The target is a putative transcriptional regulator from Cyanobacteriota, possibly a single domain of it.

Target sequence: METKRDQPLTLAQLRERANFTQAQLAVTMGVSVSTVSDWENGKKEPRLKHFRLLMEFLGCTFEELCEAFDQVKRR

Starting minibinder: SIEMYVDFDDVDWLERIINRVEREVKEKVKDEKKKKKQLELIEEIYEIIKKMRELLEKEGVTEEANEIGNKYFGELRRIMVRINKTGRQ

Predicted structure:
């Protein structure tokens, strides 16, 4: 059981840790599967409300989710 | 859609996030110049939260409050990422 930040997890890894498929997360979030895919691939950024909901449903910290999105940003 | 606009629950959550980030800055940022600058931005964001609450109270859920909230949320995310990359020094 990991209780500290050794390596930043990707959004896909956070989702899998919470036992969601992309389709299941999309239904729960009220978004399309392509939106979840775009978040995971860095093609889109979630706005504030979706960021809050992601933290809630994935059970992750603000730090973890910020790191997940930062690491798909290559610019 | 308007139902995804920032509302009072989002503002309450954002305030909790700011409190956490402020603690992280105070605990992990060692460069006093960077720390001071980040805490000044955090104080600005607290003032923006007050303005967002005023807008929501007066006008309800609006595009204006939503855009303000999302703009400053982006700044807060940037602070957190910087802490993780620089606070280890």
């Amino acid at each position: 059981m990991e209780t500290k930040r050794d390596q930043p997890l990707t959004l896909a890894q956070l989702r899998e840790r919470a036992n969601f498929t992309q389709a299941q997360l999309a239904v729960t979030m009220g978004v399309s599967v392509s939106t979840v895919s775009d978040w995971e691939n860095g093609k889109k950024e979630p706005r504030l409300k979706h960021f809050r909901l992601l933290m809630e449903f994935l059970g992750c910290t603000f730090e973890e989710l910020c790191e997940a999105f930062d690491q798909v940003k290559r610019r | 859609s308007i139902e995804m606009y920032v509302d009072f629950d989002d503002v309450d959550w954002l305030e909790r996030i700011i409190n956490r980030v402020e603690r992280e800055v105070k605990e992990k940022v060692k460069d006093e110049k960077k720390k001071k600058k980040q805490l000044e931005l955090i104080e600005e964001i607290y003032e923006i939260i007050k303005k967002m609450r005023e807008l929501l109270e007066k006008e309800g859920v609006t595009e204006e409050a939503n855009e303000i909230g999302n703009k400053y949320f982006g700044e807060l995310r940037r602070i957190m990422v910087r802490i993780n990359k620089t606070g280890r020094q």

Every structure here is a model, so take each effect on binding as a prediction rather than a measurement.

## Candidate 1: M80Q

We begin in the binder's third helix, where M80 rests against the target's F62, E63 and C66. Binding-wise, the M80Q variant is predicted to be improved, and it becomes our template. Glutamine keeps those partners, and binder L76 now reaches F62. A polar tip may suit the neighborhood of E63, though the contacts don't settle the cause.

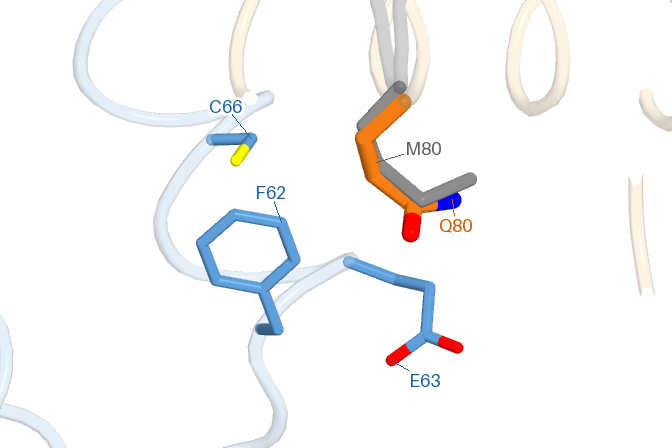
M80Q beside target F62, E63 and C66, with the old side chain gray, the new one orange and target residues blue. The close-ups each come from a single predicted structure, whose polar contacts are dashed; some don't hold up in repeat predictions, and the text doesn't count them.

## Candidate 2: V6I

Binder V6, in the opening loop, leans on target L48. The predicted effect of V6I on binding is neutral. Isoleucine makes the same nonpolar contact, so its extra carbon apparently adds little.

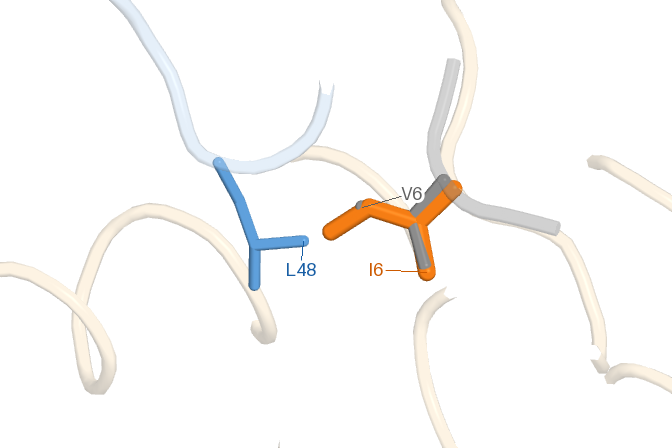
V6I with target L48.

## Candidate 3: M4A

Nearby, binder M4 lies against target K49 and H50. We evaluate M4A, and the computed call is neutral. Alanine only grazes them, which suggests that the methionine contributes little.

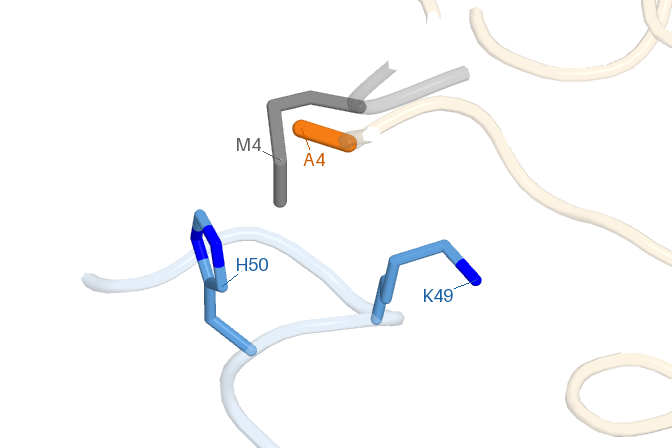
M4A with target K49 and H50.

## Candidate 4: Y5F

Y5, in the same binder loop, just brushes target K49. Set against the template, Y5F is indistinguishable in predicted binding. F5 hydrogen-bonds to K49 through its own backbone, as Y5 does in the previous two candidates, so the hydroxyl looks dispensable.

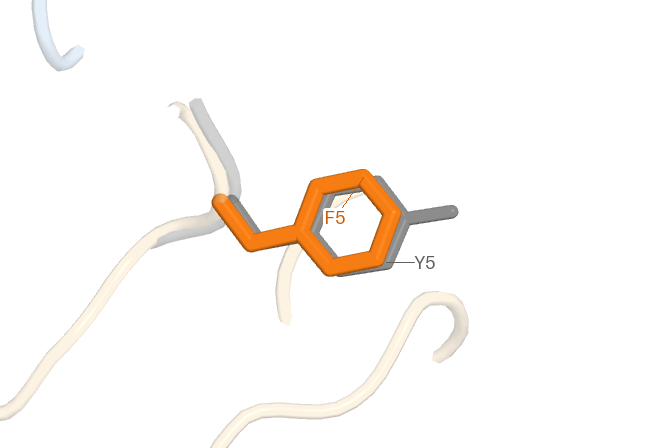
Y5F, with no target residue close enough to draw.

## Candidate 5: V6E

Back to binder V6 and its contact with target L48. Binding-wise, the V6E variant is modeled as impaired. Glutamate still touches L48 and even hydrogen-bonds to the target backbone at L48 and K49. Since valine and isoleucine both fit, those bonds probably fail to repay the cost of pulling a charge out of water.

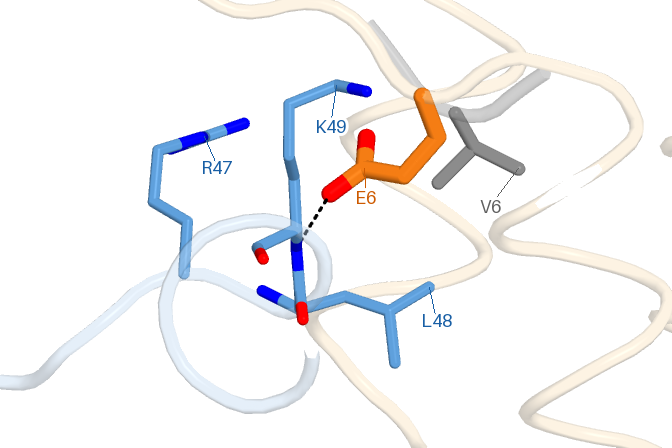
V6E with target R47, L48 and K49.

## Candidate 6: E24D

In the binder's first helix, E24 sits near another negative charge, target E63. The expected effect of E24D on binding is neutral. Aspartate is shorter but stays near E63, so any repulsion presumably remains.

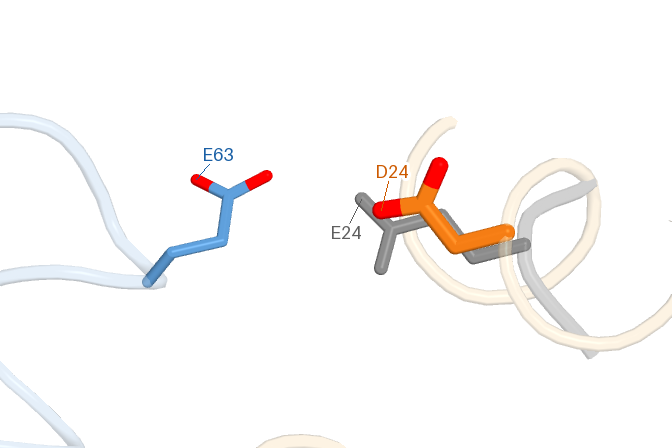
E24D with target E63.

## Candidate 7: D10N

Earlier in that helix, binder D10 nestles against target L48 and K49 and forms salt bridges with K49 and R52. We evaluate D10N, and the predicted call is strongly unfavorable. Asparagine keeps the L48 contact and hydrogen-bonds to R52, but both bridges vanish. The binder also loses its D7 bridge to K49, its V6 contact with L48 and its W13 contact with F51. The shape has hardly changed, so the charge likely anchors this whole region.

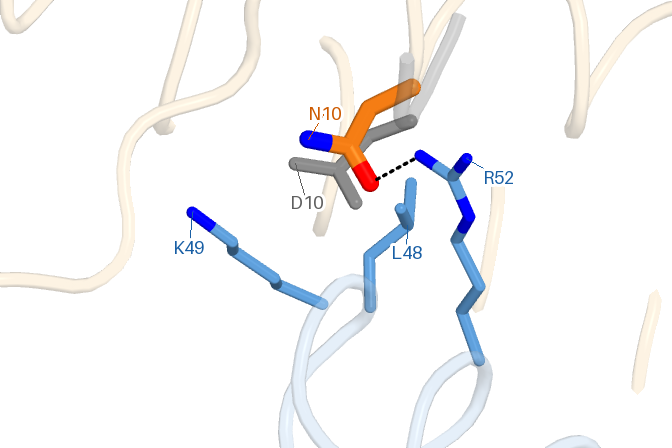
D10N with target L48, K49 and R52.

## Candidate 8: R88A

Near the binder's C-terminus, the template's R88 forms a salt bridge with target E67. Against the template, R88A is indistinguishable in computed binding. Alanine makes no lasting contact, so this peripheral bridge seems to be worth little.

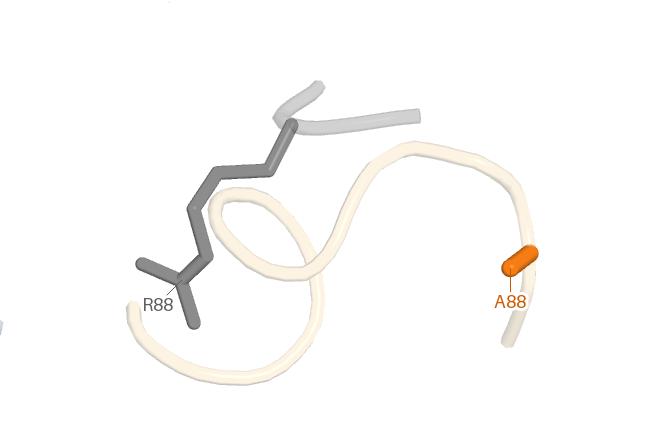
R88A, with the old binder laid onto the new pose and no target residue close enough to draw.

## Candidate 9: V81Y

Binder V81, in the third helix, touches target C66 and D70. Binding-wise, V81Y is predicted to be unchanged. Tyrosine keeps only D70. Binder L76 and R77 leave target F62, while R77 gains a bridge to D70 and binder F73 reaches R47, so gains and losses may cancel.

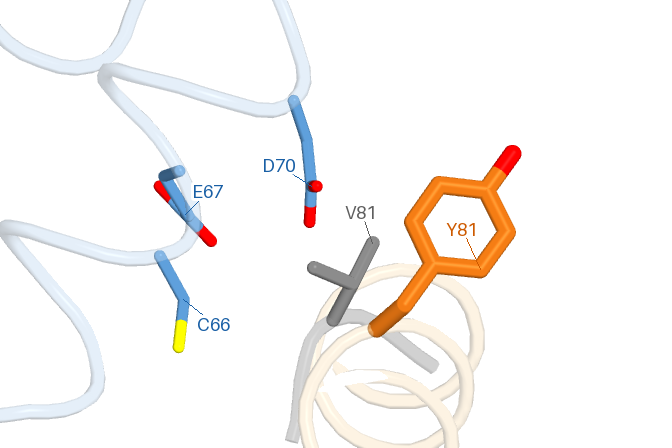
V81Y with target C66, E67 and D70.

## Candidate 10: L76I

In the same binder helix, L76 sits against target F62. The modeled effect of L76I on binding is positive, and this becomes the template, with M80Q retained. Isoleucine stays on F62, and the changes appear elsewhere. Binder L14 reaches F62, D9 bridges to target R52, and the Y5 backbone bonds to K49. Meanwhile, binder W13, I17 and V21 lose contact with F51, M55 and F62, respectively. Branching close to the backbone may subtly reseat the helices.

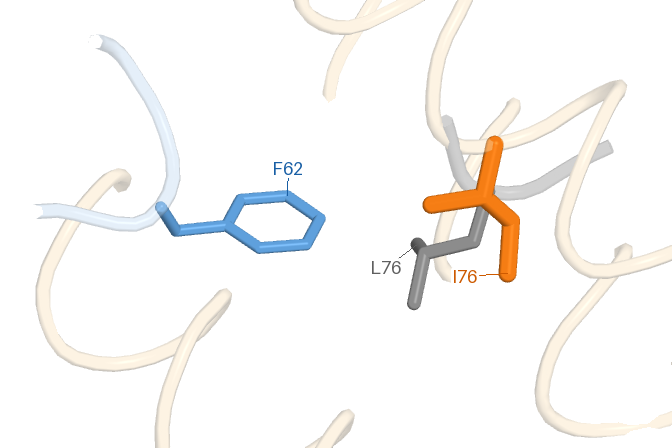
L76I with target F62.

## Candidate 11: G87L

Binder G87, at the end of the third helix, has no persistent partner on the target. We evaluate G87L, and the predicted call is neutral. Leucine finds no partner either, probably because it lies outside the interface.

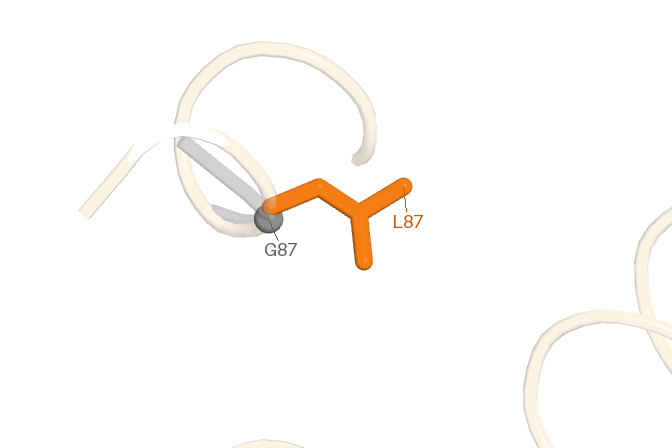
G87L, with no target residue close enough to draw.

## Candidate 12: E67D

Now take the binder's own E67, in the third helix, which pairs with target R47. Set against the template, E67D is indistinguishable in modeled binding. The salt bridge survives, presumably because arginine is flexible enough to meet a shorter acid.

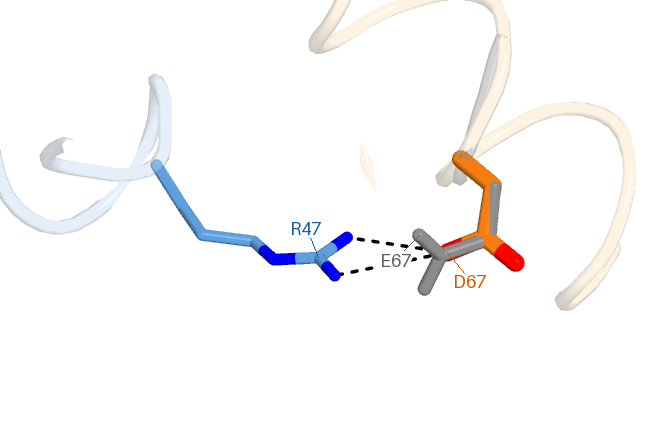
Binder E67D with target R47.

## Candidate 13: V21P

In the template's first helix, V21 only skims target E63. Binding-wise, V21P is computed to be unchanged. Proline has no stable target contact, and binder L14 and I18 slip off F62, with L14 also leaving L48. Proline usually strains a helix, so the contacts don't readily explain this tolerance.

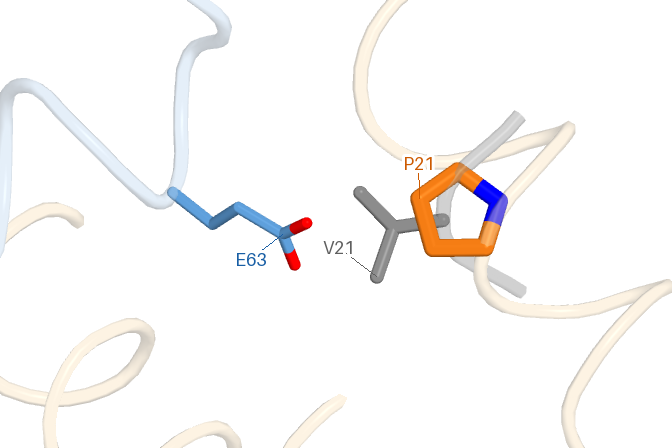
V21P with target E63.

## Candidate 14: R88H

We return to binder R88 and its bridge to target E67. The predicted effect of R88H on binding is neutral. Histidine, like alanine, holds no regular contact, again suggesting that the bridge is optional.

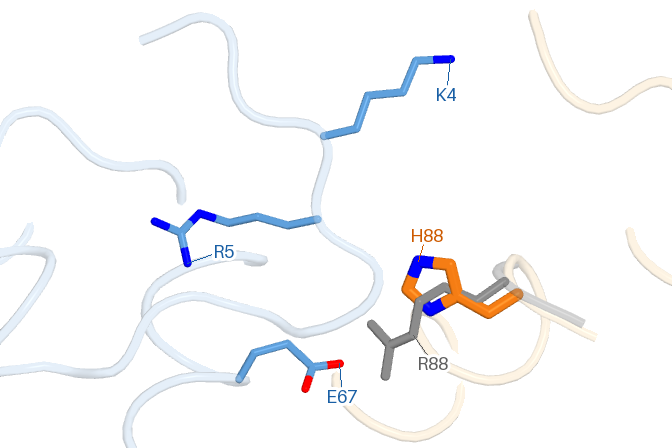
R88H with target K4, R5 and E67.

## Candidate 15: D7Y

Binder D7, in the opening loop, forms a salt bridge with target K49. We evaluate D7Y, and the modeled call is neutral. Tyrosine gives up the bridge and scarcely meets K49. Binder D10 is still there to pair with that lysine, which may make D7 redundant.

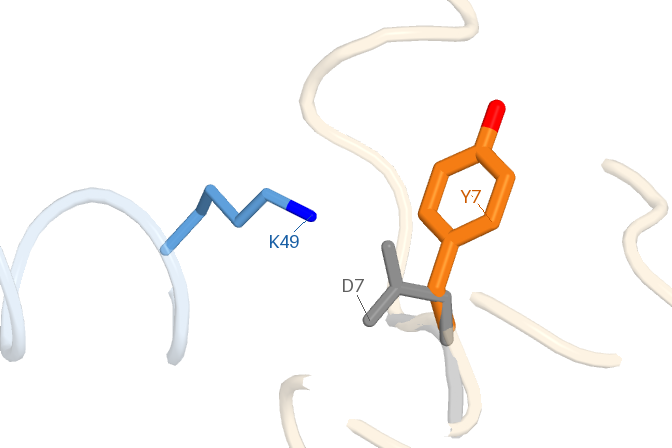
D7Y with target K49.

## Candidate 16: L14M

From the first helix, binder L14 touches both L48 and F62 on the target. Against the template, L14M is indistinguishable in expected binding. Methionine keeps only F62, while binder F73 picks up target R47. Another nonpolar side chain of similar size apparently serves equally well.

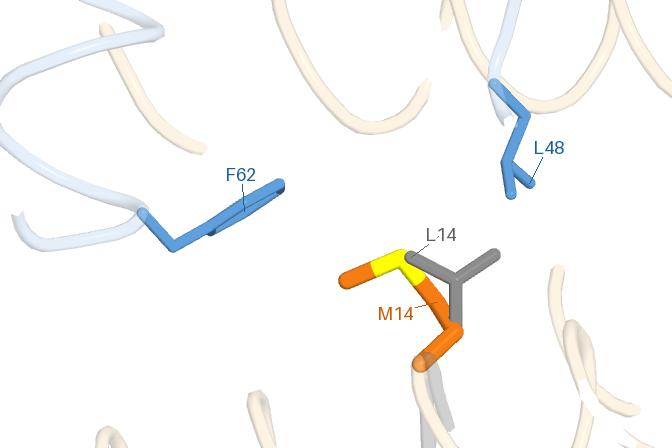
L14M with target L48 and F62.

## Candidate 17: Q80F

Binder Q80 lies against target F62, E63 and C66. Binding-wise, Q80F is predicted to be unchanged. The ring keeps all three, but binder I18 and I76 lose F62, and L14 loses L48. Added bulk may simply displace neighboring contacts, and polarity is evidently not required here.

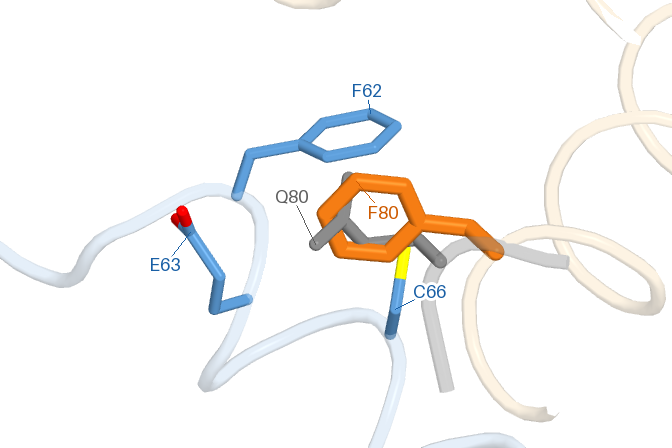
Q80F with target F62, E63 and C66.

## Candidate 18: I76V

Binder I76 rests on target F62. The computed effect of I76V on binding is neutral. Valine keeps that contact, although binder L14 loses L48. Valine and isoleucine both branch at the beta carbon, unlike leucine, which suggests that shape matters more than size here.

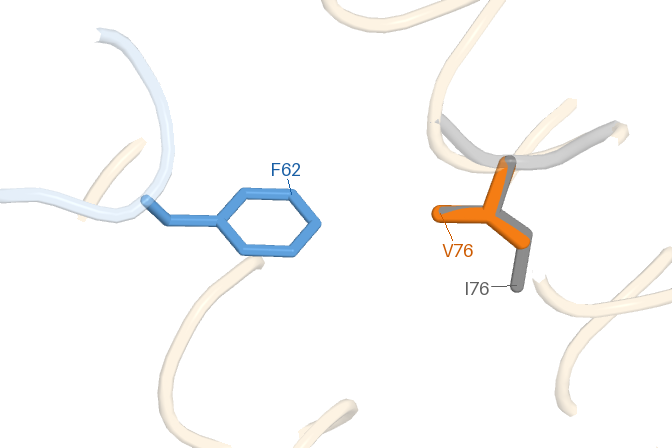
I76V with target F62.

## What this target wants

The best design carries L76I/M80Q. It has a confidently modeled interface, and its predicted binding is far better than the starting design's.

Final sequence: SIEMYVDFDDVDWLERIINRVEREVKEKVKDEKKKKKQLELIEEIYEIIKKMRELLEKEGVTEEANEIGNKYFGEIRRIQVRINKTGRQ

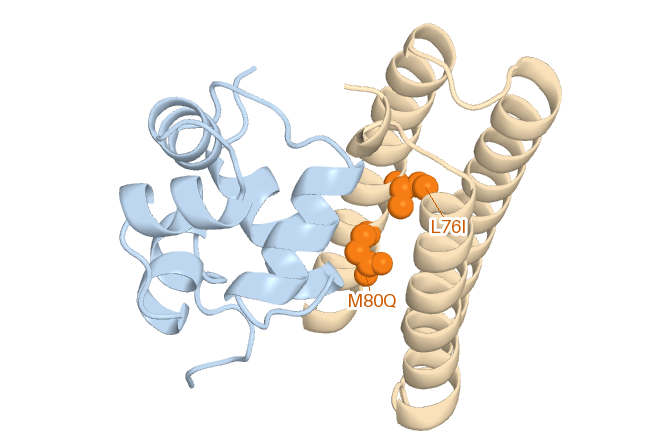
The final complex, with the target pale blue, the binder pale orange and the side chains that differ from the start as orange spheres.

The predictions favor nonpolar cover for the target's L48, F51, M55 and F62. Binder V6, W13, L14, I17, I18, F73 and I76 supply it, although W13, I17, I18 and F73 are never varied. They favor a beta-branched residue at binder position 76, and glutamine over methionine at 80, where phenylalanine does about as well as glutamine.

Among the charges, the clearest preference is for aspartate at binder position 10, bridging target K49 and R52. Either acid serves at binder 67, opposite R47, while the bridges from D7 and R88 each appear expendable. Binder N70, R77, N84 and K85 add polar contacts whose worth is untested.

Above all, the models advise against neutralizing binder D10 and against placing an acid at position 6, beside target L48, even when it makes new hydrogen bonds.